A glutamate on a loop of the target lay where both antibody chains met, touched by each and flanked by helices bearing further acidic side chains. The target was the ABM domain of human N-terminal EF-hand calcium-binding protein 2, and the binder was an antibody Fv. All structures and binding effects here were predicted by computation, not found by experiment.

Target sequence: QLVRQEMAVCPEQLSEFLDSLRQYLRGTTGVRNCFHITAVRLSDGFTFVIYEFWETEEAWKRHLQSPLCKAFRHVKVDTLSQPEALSRIL

Starting design: VH: QVQLVQSGAEVKKPGASVKVSCKASGYGSTSGFMHWVRQAPGQGLEWMGRISLYFGTKKYAPRLQDRVTMTRDTSTSTVYMELSSLRSEDTAVYYCARLLSRRGEYWGQGTTVTVSS VL: DVVMTQSPLSLPVTLGQPASISCKSSQSLEYDSGNKFLNWFQQRPGQSPRRLIYWVSKRASGVPDRFSGSGSGTDFTLKISRVEAEDVGVYYCMQVSVGEITFGQGTRLEIK

Predicted structure:
């Protein structure tokens, strides 16, 4: 299960977004059934893409309910200029 | 939506420490960032730093970083600002605030700290 | 460290007349893509500060259109087209850079 999240960050809030992104990556790297997670900062400096590699769709859905994912979701509401674009490759 | 309630006024002697609390309630009160801003009598606003409510990560104003400590208790949605080695020039009203949110800003009512010998 | 310098520090104004407050930063406030992080706050007597203007020129919700902001680079201006009694208070510019916040010294607006 590959999950791709694309996020356009409001420039004024970049530092707070980056702080939270680092913590999200750190916490998710330790999750059982997450094979790999990586983030790419695009050339405009304010768009970020997260690639998450999950063993199963169910493991990913369980992760969505975790306190870590909920905390990062709240930060995204405050810092993104528009809703994130999420896509999945089954 | 967000409501911020701070602890009461404090009187301290030079060299002491003060710890001010800020309890958040309402939507988003368990995540995001809390800022601290102070205002000395008759003077302007000074940003002191910020703390992530969920992650506890911090960033302090360089001028204060040796004396300020921010912590939080996620179970009560409360953040704390502690300022050590107090001086008379630390006499001020101390505010917690949710700043830089797309959904607006919210300020606590302020906490007066008086440092006198 | 970015330093924000306001002028004047005291601004007596006659009711109904325009007012103008200047804010100068020690460094350009434009981030790599031309974004500007300059805000204006108002603090009425006995109240918490409230944001008037963000991103140099955008009015915050509920702010009367007599308030306007402008500027670029290091030089920024807040204008009040017609001062009303409720406008009495202290006005601060505020910048955000690399997650750090800096306020100007404040401009005290009074009705003469």
């Amino acid at each position: 299960q590959l999950v791709r999240q694309e996020m356009a960050v409001c420039p004024e809030q970049l530092s707070e977004f980056l702080d939270s992104l680092r913590q999200y990556l750190r916490g998710t790297t330790g999750v059982r059934n997450c094979f790999h997670i990586t983030a790419v900062r695009l050339s405009d400096g304010f768009t970020f893409v997260i690639y998450e590699f999950w063993e199963t769709e169910e493991a990913w859905k369980r992760h969505l309910q975790s306190p870590l994912c909920k905390a990062f979701r709240h930060v995204k509401v405050d810092t993104l200029s528009q809703p994130e674009a999420l896509s999945r490759i089954l | 939506q967000v409501q911020l309630v701070q602890s009461g006024a404090e009187v301290k002697k030079p060299g002491a420490s003060v710890k001010v609390s800020c309890k958040a309630s309402g939507y988003g009160s368990t995540s995001g960032f809390m800022h601290w801003v102070r205002q000395a009598p008759g003077q302007g606003l000074e940003w002191m730093g910020r703390i992530s409510l969920y992650f506890g990560t911090k960033k302090y104003a360089p001028r204060l970083q040796d004396r300020v400590t921010m912590t939080r208790d996620t179970s009560t949605s409360t953040v704390y600002m502690e300022l050590s080695s107090l001086r008379s020039e630390d006499t001020a009203v101390y505010y917690c605030a949710r700043l830089l949110s797309r959904r607006g800003e919210y300020w606590g009512q302020g906490t007066t700290v008086t440092v006198s010998s | 460290d970015v330093v924000m310098t306001q002028s004047p520090l005291s601004l007596p104004v006659t009711l109904g007349q325009p007012a103008s407050i200047s804010c100068k930063s020690s460094q350009s406030l434009e981030y790599d893509s031309g974004n500007k992080f300059l805000n204006w706050f108002q603090q009425r007597p006995g109240q918490s500060p409230r944001r008037l203007i963000y991103w140099v020129s955008k009015r915050a919700s509920g702010v009367p259109d007599r308030f306007s902001g402008s500027g670029s680079g290091t030089d920024f201006t807040l204008k009040i087209s017609r001062v009303e009694a409720e406008d009495v208070g202290v006005y601060y510019c505020m910048q955000v850079s690399v997650g750090e916040i800096t306020f100007g010294q404040g401009t005290r607006l009074e009705i003469k």

Residues were numbered sequentially along each chain. At the start, the light chain surrounded that glutamate, target Glu12, while the heavy chain reached the helices carrying target Glu16, Asp19 and Asp78. Each new design was made from the working design, the best so far, and its changes were carried forward only if the prediction improved.

Our calculations indicated that heavy-chain Arg102Gly + light-chain Phe37Leu was neutral toward complex formation. Glycine gave up packing against target Cys10 and hydrogen bonds to the Val77 and Leu80 backbone, and leucine lost touch with target Pro11 and Glu12. A new salt bridge from heavy-chain Arg98 to target Asp78 may have compensated.

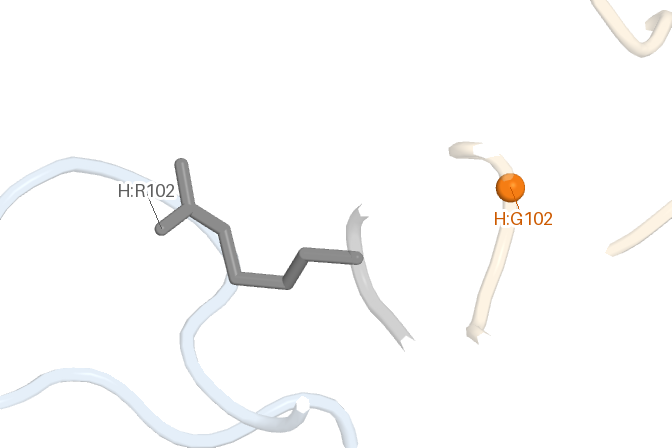
Heavy-chain Arg102Gly, with the old binder overlaid on the new pose, the old residue gray and the new orange; target residues, elsewhere blue, are too distant to appear. In every panel, a dashed line is a polar contact in that particular model; a bond that most other predictions lack is treated as absent in the text.

Incorporating heavy-chain Phe33Tyr + Ser52Asp was predicted to leave affinity about the same. Tyrosine added hydrogen bonds to target Ser15, Glu16 and Asp19, while aspartate only grazed target Val75. Heavy-chain His35 and Arg50 lost their own hydrogen bonds to that first helix, perhaps cancelling the gain.

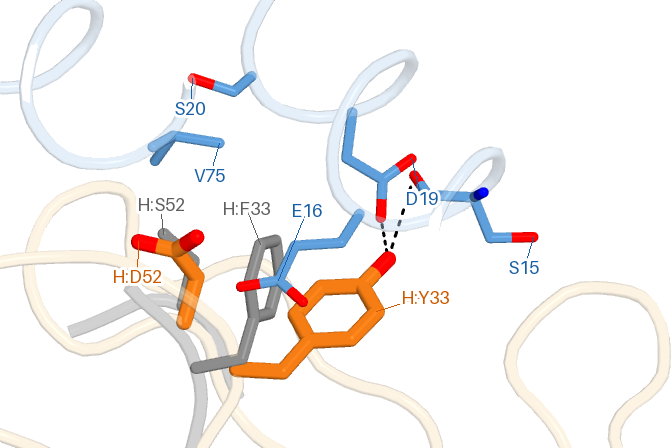
Heavy-chain Phe33Tyr + Ser52Asp with target Ser15, Glu16, Asp19 and Val75.

Modeling suggested that, with heavy-chain Tyr54Ile + light-chain Val96Arg, the binder retained its affinity. Isoleucine still met target Ala71 but no longer reached Pro67 or Leu68. Arginine kept valine's contact with target Glu12 and formed a salt bridge with Glu16, so charge pairing may have offset lost packing.

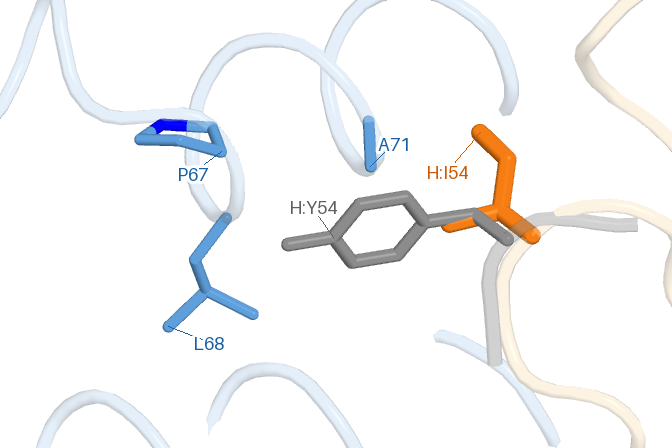
Heavy-chain Tyr54Ile with target Pro67, Leu68 and Ala71.

Heavy-chain Ser31His + light-chain Phe37Met was calculated to be neutral toward binding. Histidine exchanged a hydrogen bond to target His74 for added packing against Ala71. Flexible, nonpolar methionine covered target Pro11 and Glu12 as phenylalanine had.

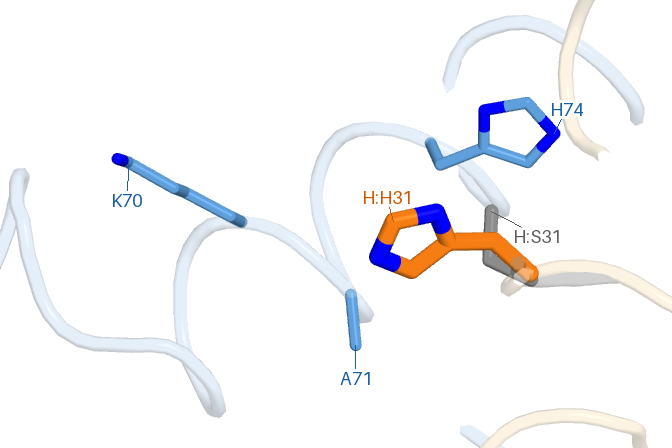
Heavy-chain Ser31His with target Lys70, Ala71 and His74.

Incorporating light-chain Phe37Leu + Gly99Asp was predicted to boost affinity, and this became the working design. Leucine here preserved the packing against target Pro11 and Glu12. Glycine had only brushed target Ser15, and aspartate made no lasting contact, so the contacts did not explain the gain.

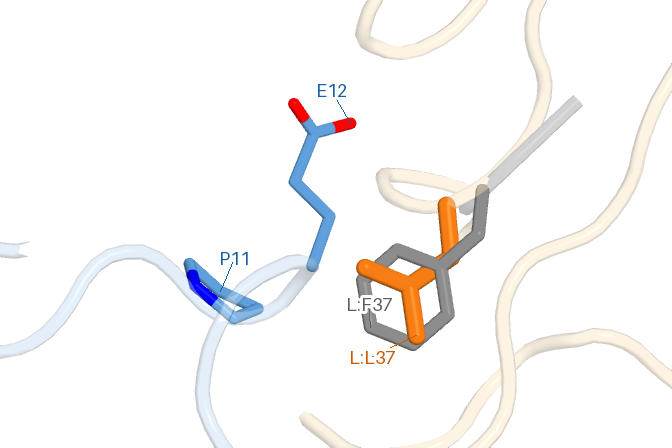
Light-chain Phe37Leu with target Pro11 and Glu12.

Modeling suggested that, with heavy-chain Phe33Lys + light-chain Leu37Arg, the binder lost much of its affinity. No reliable complex emerged. Although positive charges might seem suited to an acidic site, both replaced nonpolar side chains whose packing, against target Glu16 and Asp19 or Pro11 and Glu12, may have mattered more.

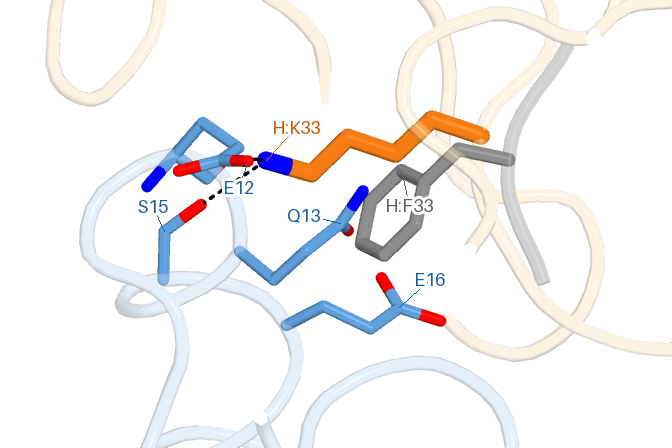
Heavy-chain Phe33Lys with target Glu12, Gln13, Ser15 and Glu16, the old binder overlaid on the new pose.

Our calculations indicated that heavy-chain Arg50Lys + light-chain Val98Ser strongly disfavored complex formation, leaving the binding geometry uncertain. Arginine had engaged target Ser15, Glu16 and Asp19, and the valine backbone had bonded to Ser15. Lysine preserved the charge but perhaps could not replace arginine's longer reach and forked hydrogen-bonding group.

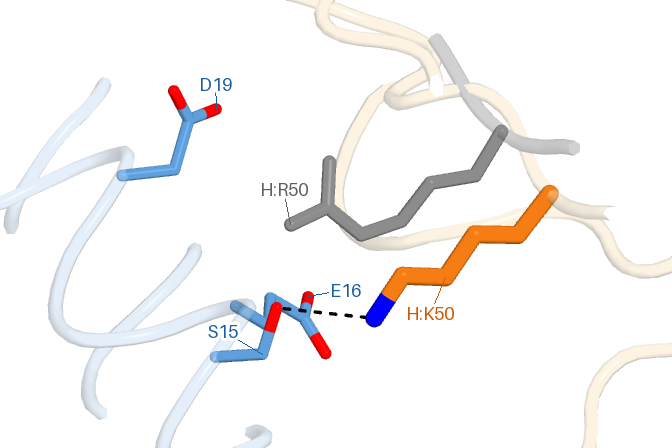
Heavy-chain Arg50Lys with target Ser15, Glu16 and Asp19.

Incorporating heavy-chain Ser101Ala + light-chain Leu37Trp made little difference to predicted affinity. Alanine traded serine's hydrogen bond to target Asp78 for contact with Glu12 and a backbone bond to Gln13. The larger tryptophan additionally reached target Phe46, but heavy-chain Ser31, Arg50 and Tyr54 lost contacts.

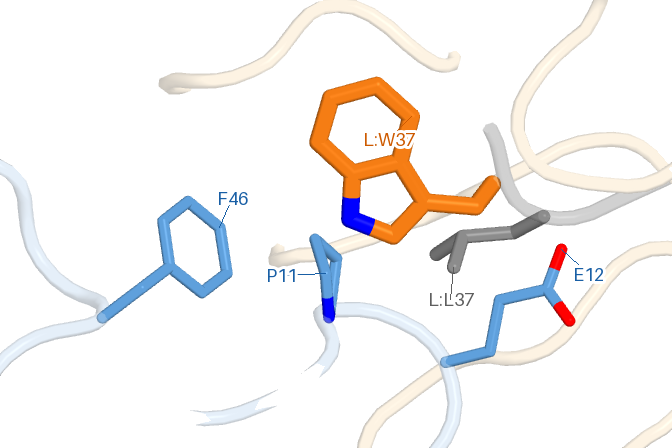
Light-chain Leu37Trp with target Pro11, Glu12 and Phe46.

Modeling suggested that, with light-chain Tyr31Ile + Leu37Phe, the binder lost affinity. Isoleucine gave up tyrosine's glancing contact with target Phe46, while phenylalanine covered target Pro11 and Glu12 as leucine had. These contacts explained little, although the reversal was consistent with a preference for leucine over phenylalanine.

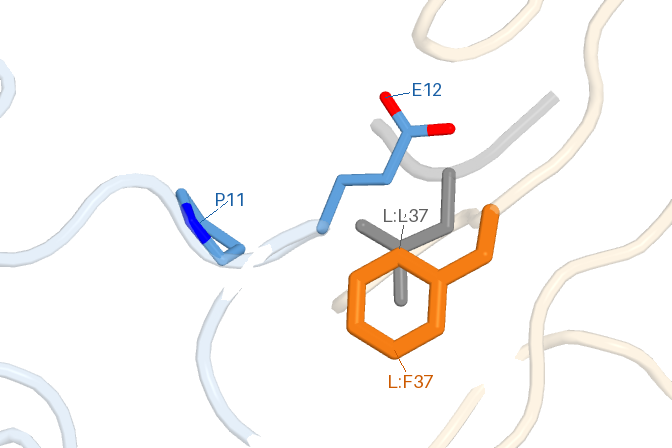
Light-chain Leu37Phe with target Pro11 and Glu12.

Heavy-chain Gly28Gln + light-chain Lys36Met disfavored complex formation in our calculations. Glycine had skimmed target His74 and lysine had rested against target Pro11, but neither replacement held a contact. The binder shifted, and heavy-chain Ser31 and His35 lost their hydrogen bonds to target His74 and Glu16, a plausible cost.

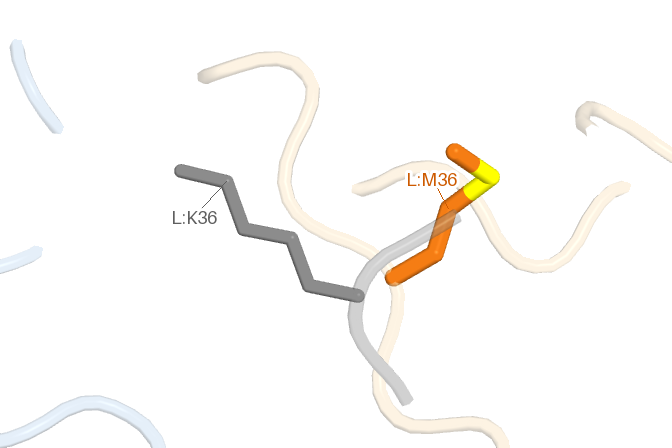
Light-chain Lys36Met, the old binder overlaid on the new pose, with no target residue near enough to draw.

Incorporating heavy-chain Arg50Tyr + Ser101Asn was predicted to reduce affinity sharply, and the binder could not be placed reliably. Tyrosine removed the charge paired with target Asp19, while asparagine enlarged the side chain bonded to target Asp78. This second large loss on replacing heavy-chain Arg50 implicated that residue, though neither design isolated it.

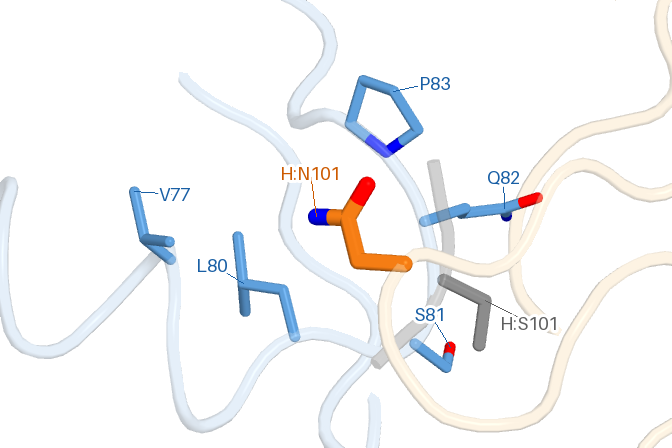
Heavy-chain Ser101Asn with target Val77, Leu80 and Ser81, the old binder overlaid on the new pose.

Modeling suggested that, with heavy-chain Ser101Ala + light-chain Asp32Ser, the binder gained affinity, and both changes entered the working design. Alanine again exchanged the bond to target Asp78 for a backbone bond to Gln13. Light-chain residue 32 left target Phe46 and grazed Asp44 and Gly45. Removing a negative charge near target Asp44 may have eased repulsion.

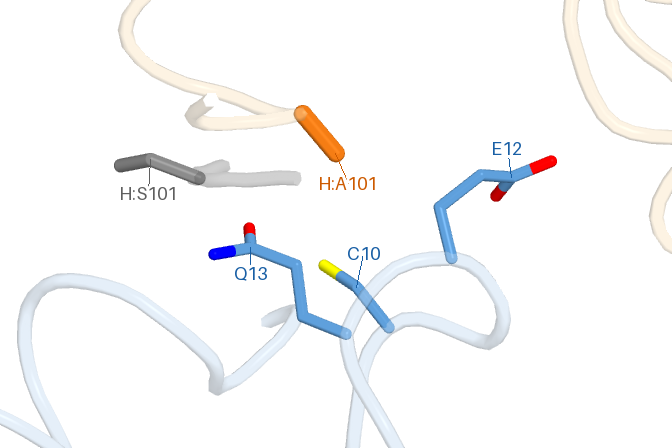
Heavy-chain Ser101Ala with target Cys10, Glu12 and Gln13, the old binder overlaid on the new pose.

Our calculations indicated that heavy-chain Ser31Gln + Thr57Glu strongly disfavored complex formation, with no dependable structure. Serine had hydrogen-bonded to target His74, and threonine to target Asp19. Placing glutamate beside that aspartate probably introduced repulsion.

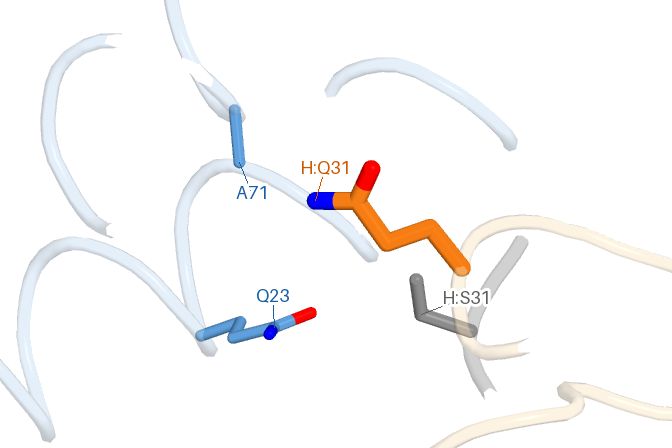
Heavy-chain Ser31Gln with target Gln23 and Ala71, the old binder overlaid on the new pose.

Incorporating heavy-chain Gly32Ala + Phe33Tyr was predicted to boost affinity, and the pair joined the working design. Alanine made no persistent contact. Tyrosine extended phenylalanine's packing to target Ser20 and Val75 and hydrogen-bonded to Asp19 and the Glu16 and Ser20 backbone, while heavy-chain Arg50 lost its salt bridge. Because the same tyrosine had been neutral alongside heavy-chain Ser52Asp, any benefit apparently depended on its surroundings.

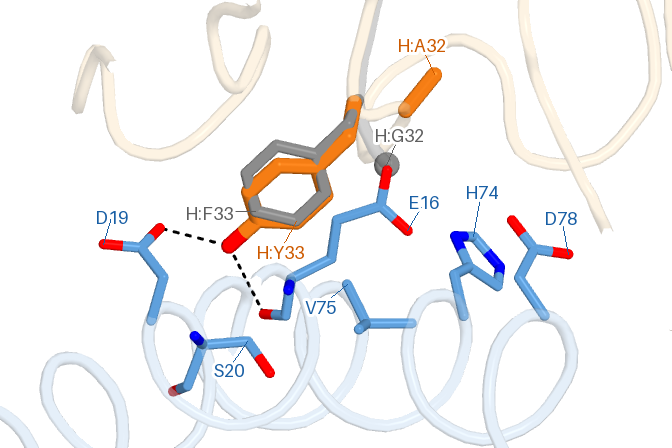
Heavy-chain Gly32Ala + Phe33Tyr with target Glu16, Asp19, Ser20, Val75 and Asp78.

Modeling suggested that, with heavy-chain Ser31Gln + light-chain Val98Thr, the binder retained its affinity. Glutamine stayed against target Ala71 and His74 without serine's hydrogen bond. Threonine lost valine's packing but kept the backbone bond to target Ser15. Tolerance of glutamine here pointed to heavy-chain Thr57Glu as the likelier cause of the earlier loss.

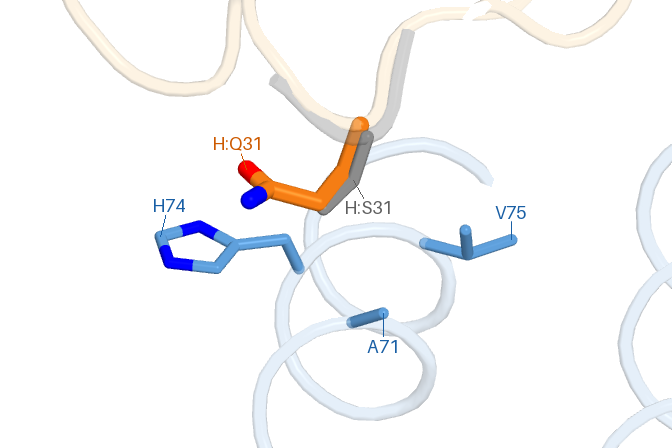
Heavy-chain Ser31Gln with target Ala71, His74 and Val75.

Heavy-chain Arg102Gly + light-chain Ser33Asn was calculated to be neutral toward complex formation. Glycine again shed the contacts with target Cys10, Val77 and Leu80. In possible compensation, asparagine met target Arg41, whereas serine had only brushed Phe46, and heavy-chain Arg103 bonded to the backbone of target Asp78.

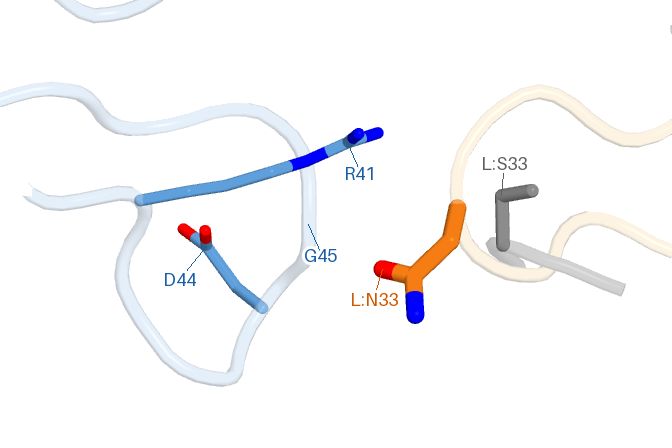
Light-chain Ser33Asn with target Arg41, Asp44 and Gly45.

Incorporating heavy-chain Arg102Leu + light-chain Val98Ser was not predicted to alter affinity appreciably. Leucine lay against target Cys10 and Ser81 without arginine's hydrogen bonds, and serine kept only a faint contact with target Ser15. Tolerance of this serine strengthened the case that heavy-chain Arg50Lys, its earlier partner, had been the damaging change.

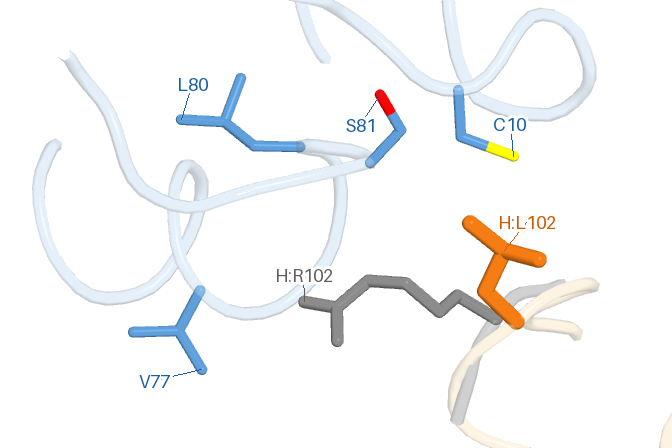
Heavy-chain Arg102Leu with target Cys10, Val77, Leu80 and Ser81.

Modeling suggested that, with heavy-chain Arg102Gly + light-chain Glu100Pro, the binder lost much of its affinity. Arginine's contacts vanished, the binder shifted, and heavy-chain Tyr33 released target Asp19. Neither glutamate nor proline held a target contact. Since the glycine had twice been tolerated, proline was the likelier cause, perhaps because its constrained backbone distorted the loop.

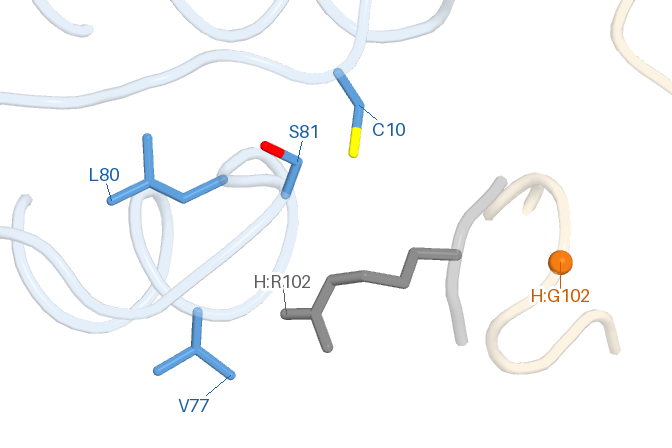
Heavy-chain Arg102Gly with target Cys10, Val77, Leu80 and Ser81.

The best design overall combined heavy-chain Gly32Ala + Phe33Tyr + Ser101Ala with light-chain Asp32Ser + Phe37Leu + Gly99Asp. It was predicted to bind far better than the starting design, through a confidently modeled interface.

Final design: VH: QVQLVQSGAEVKKPGASVKVSCKASGYGSTSAYMHWVRQAPGQGLEWMGRISLYFGTKKYAPRLQDRVTMTRDTSTSTVYMELSSLRSEDTAVYYCARLLARRGEYWGQGTTVTVSS VL: DVVMTQSPLSLPVTLGQPASISCKSSQSLEYSSGNKLLNWFQQRPGQSPRRLIYWVSKRASGVPDRFSGSGSGTDFTLKISRVEAEDVGVYYCMQVSVDEITFGQGTRLEIK

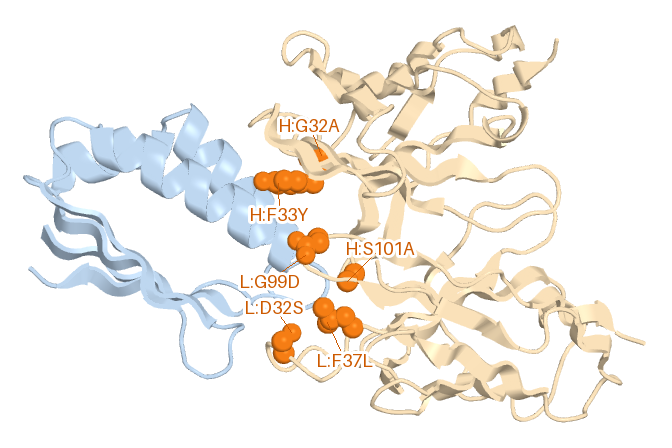
The whole final complex, with the target pale blue, the binder pale orange and the side chains that differ from the start as orange spheres.

Along the target helix bearing Ser15, Glu16 and Asp19, the predictions favored hydrogen-bond donors with a close fit: heavy-chain Tyr33, which also supplied aromatic packing, His35, Arg50 and the small, neutral Thr57. The rings of heavy-chain Tyr54 and Phe55 covered the patch around target Leu68, although isoleucine was tolerated at 54. Around target Pro11 to Gln13, the favored side chains were largely nonpolar: light-chain Leu37, Trp55 and Val96, and heavy-chain Ala101. Heavy-chain positions 31 and 102 and light-chain position 98 could accept several alternatives.

The predictions argued against replacing heavy-chain Arg50, even with lysine, and against an acid at heavy-chain 57, proline at light-chain 100, or positive charges together at heavy-chain 33 and light-chain 37. Because changes came in pairs, each single-residue preference remained an inference, but this acidic site appeared to reward packing and well-placed hydrogen bonds more than added positive charge.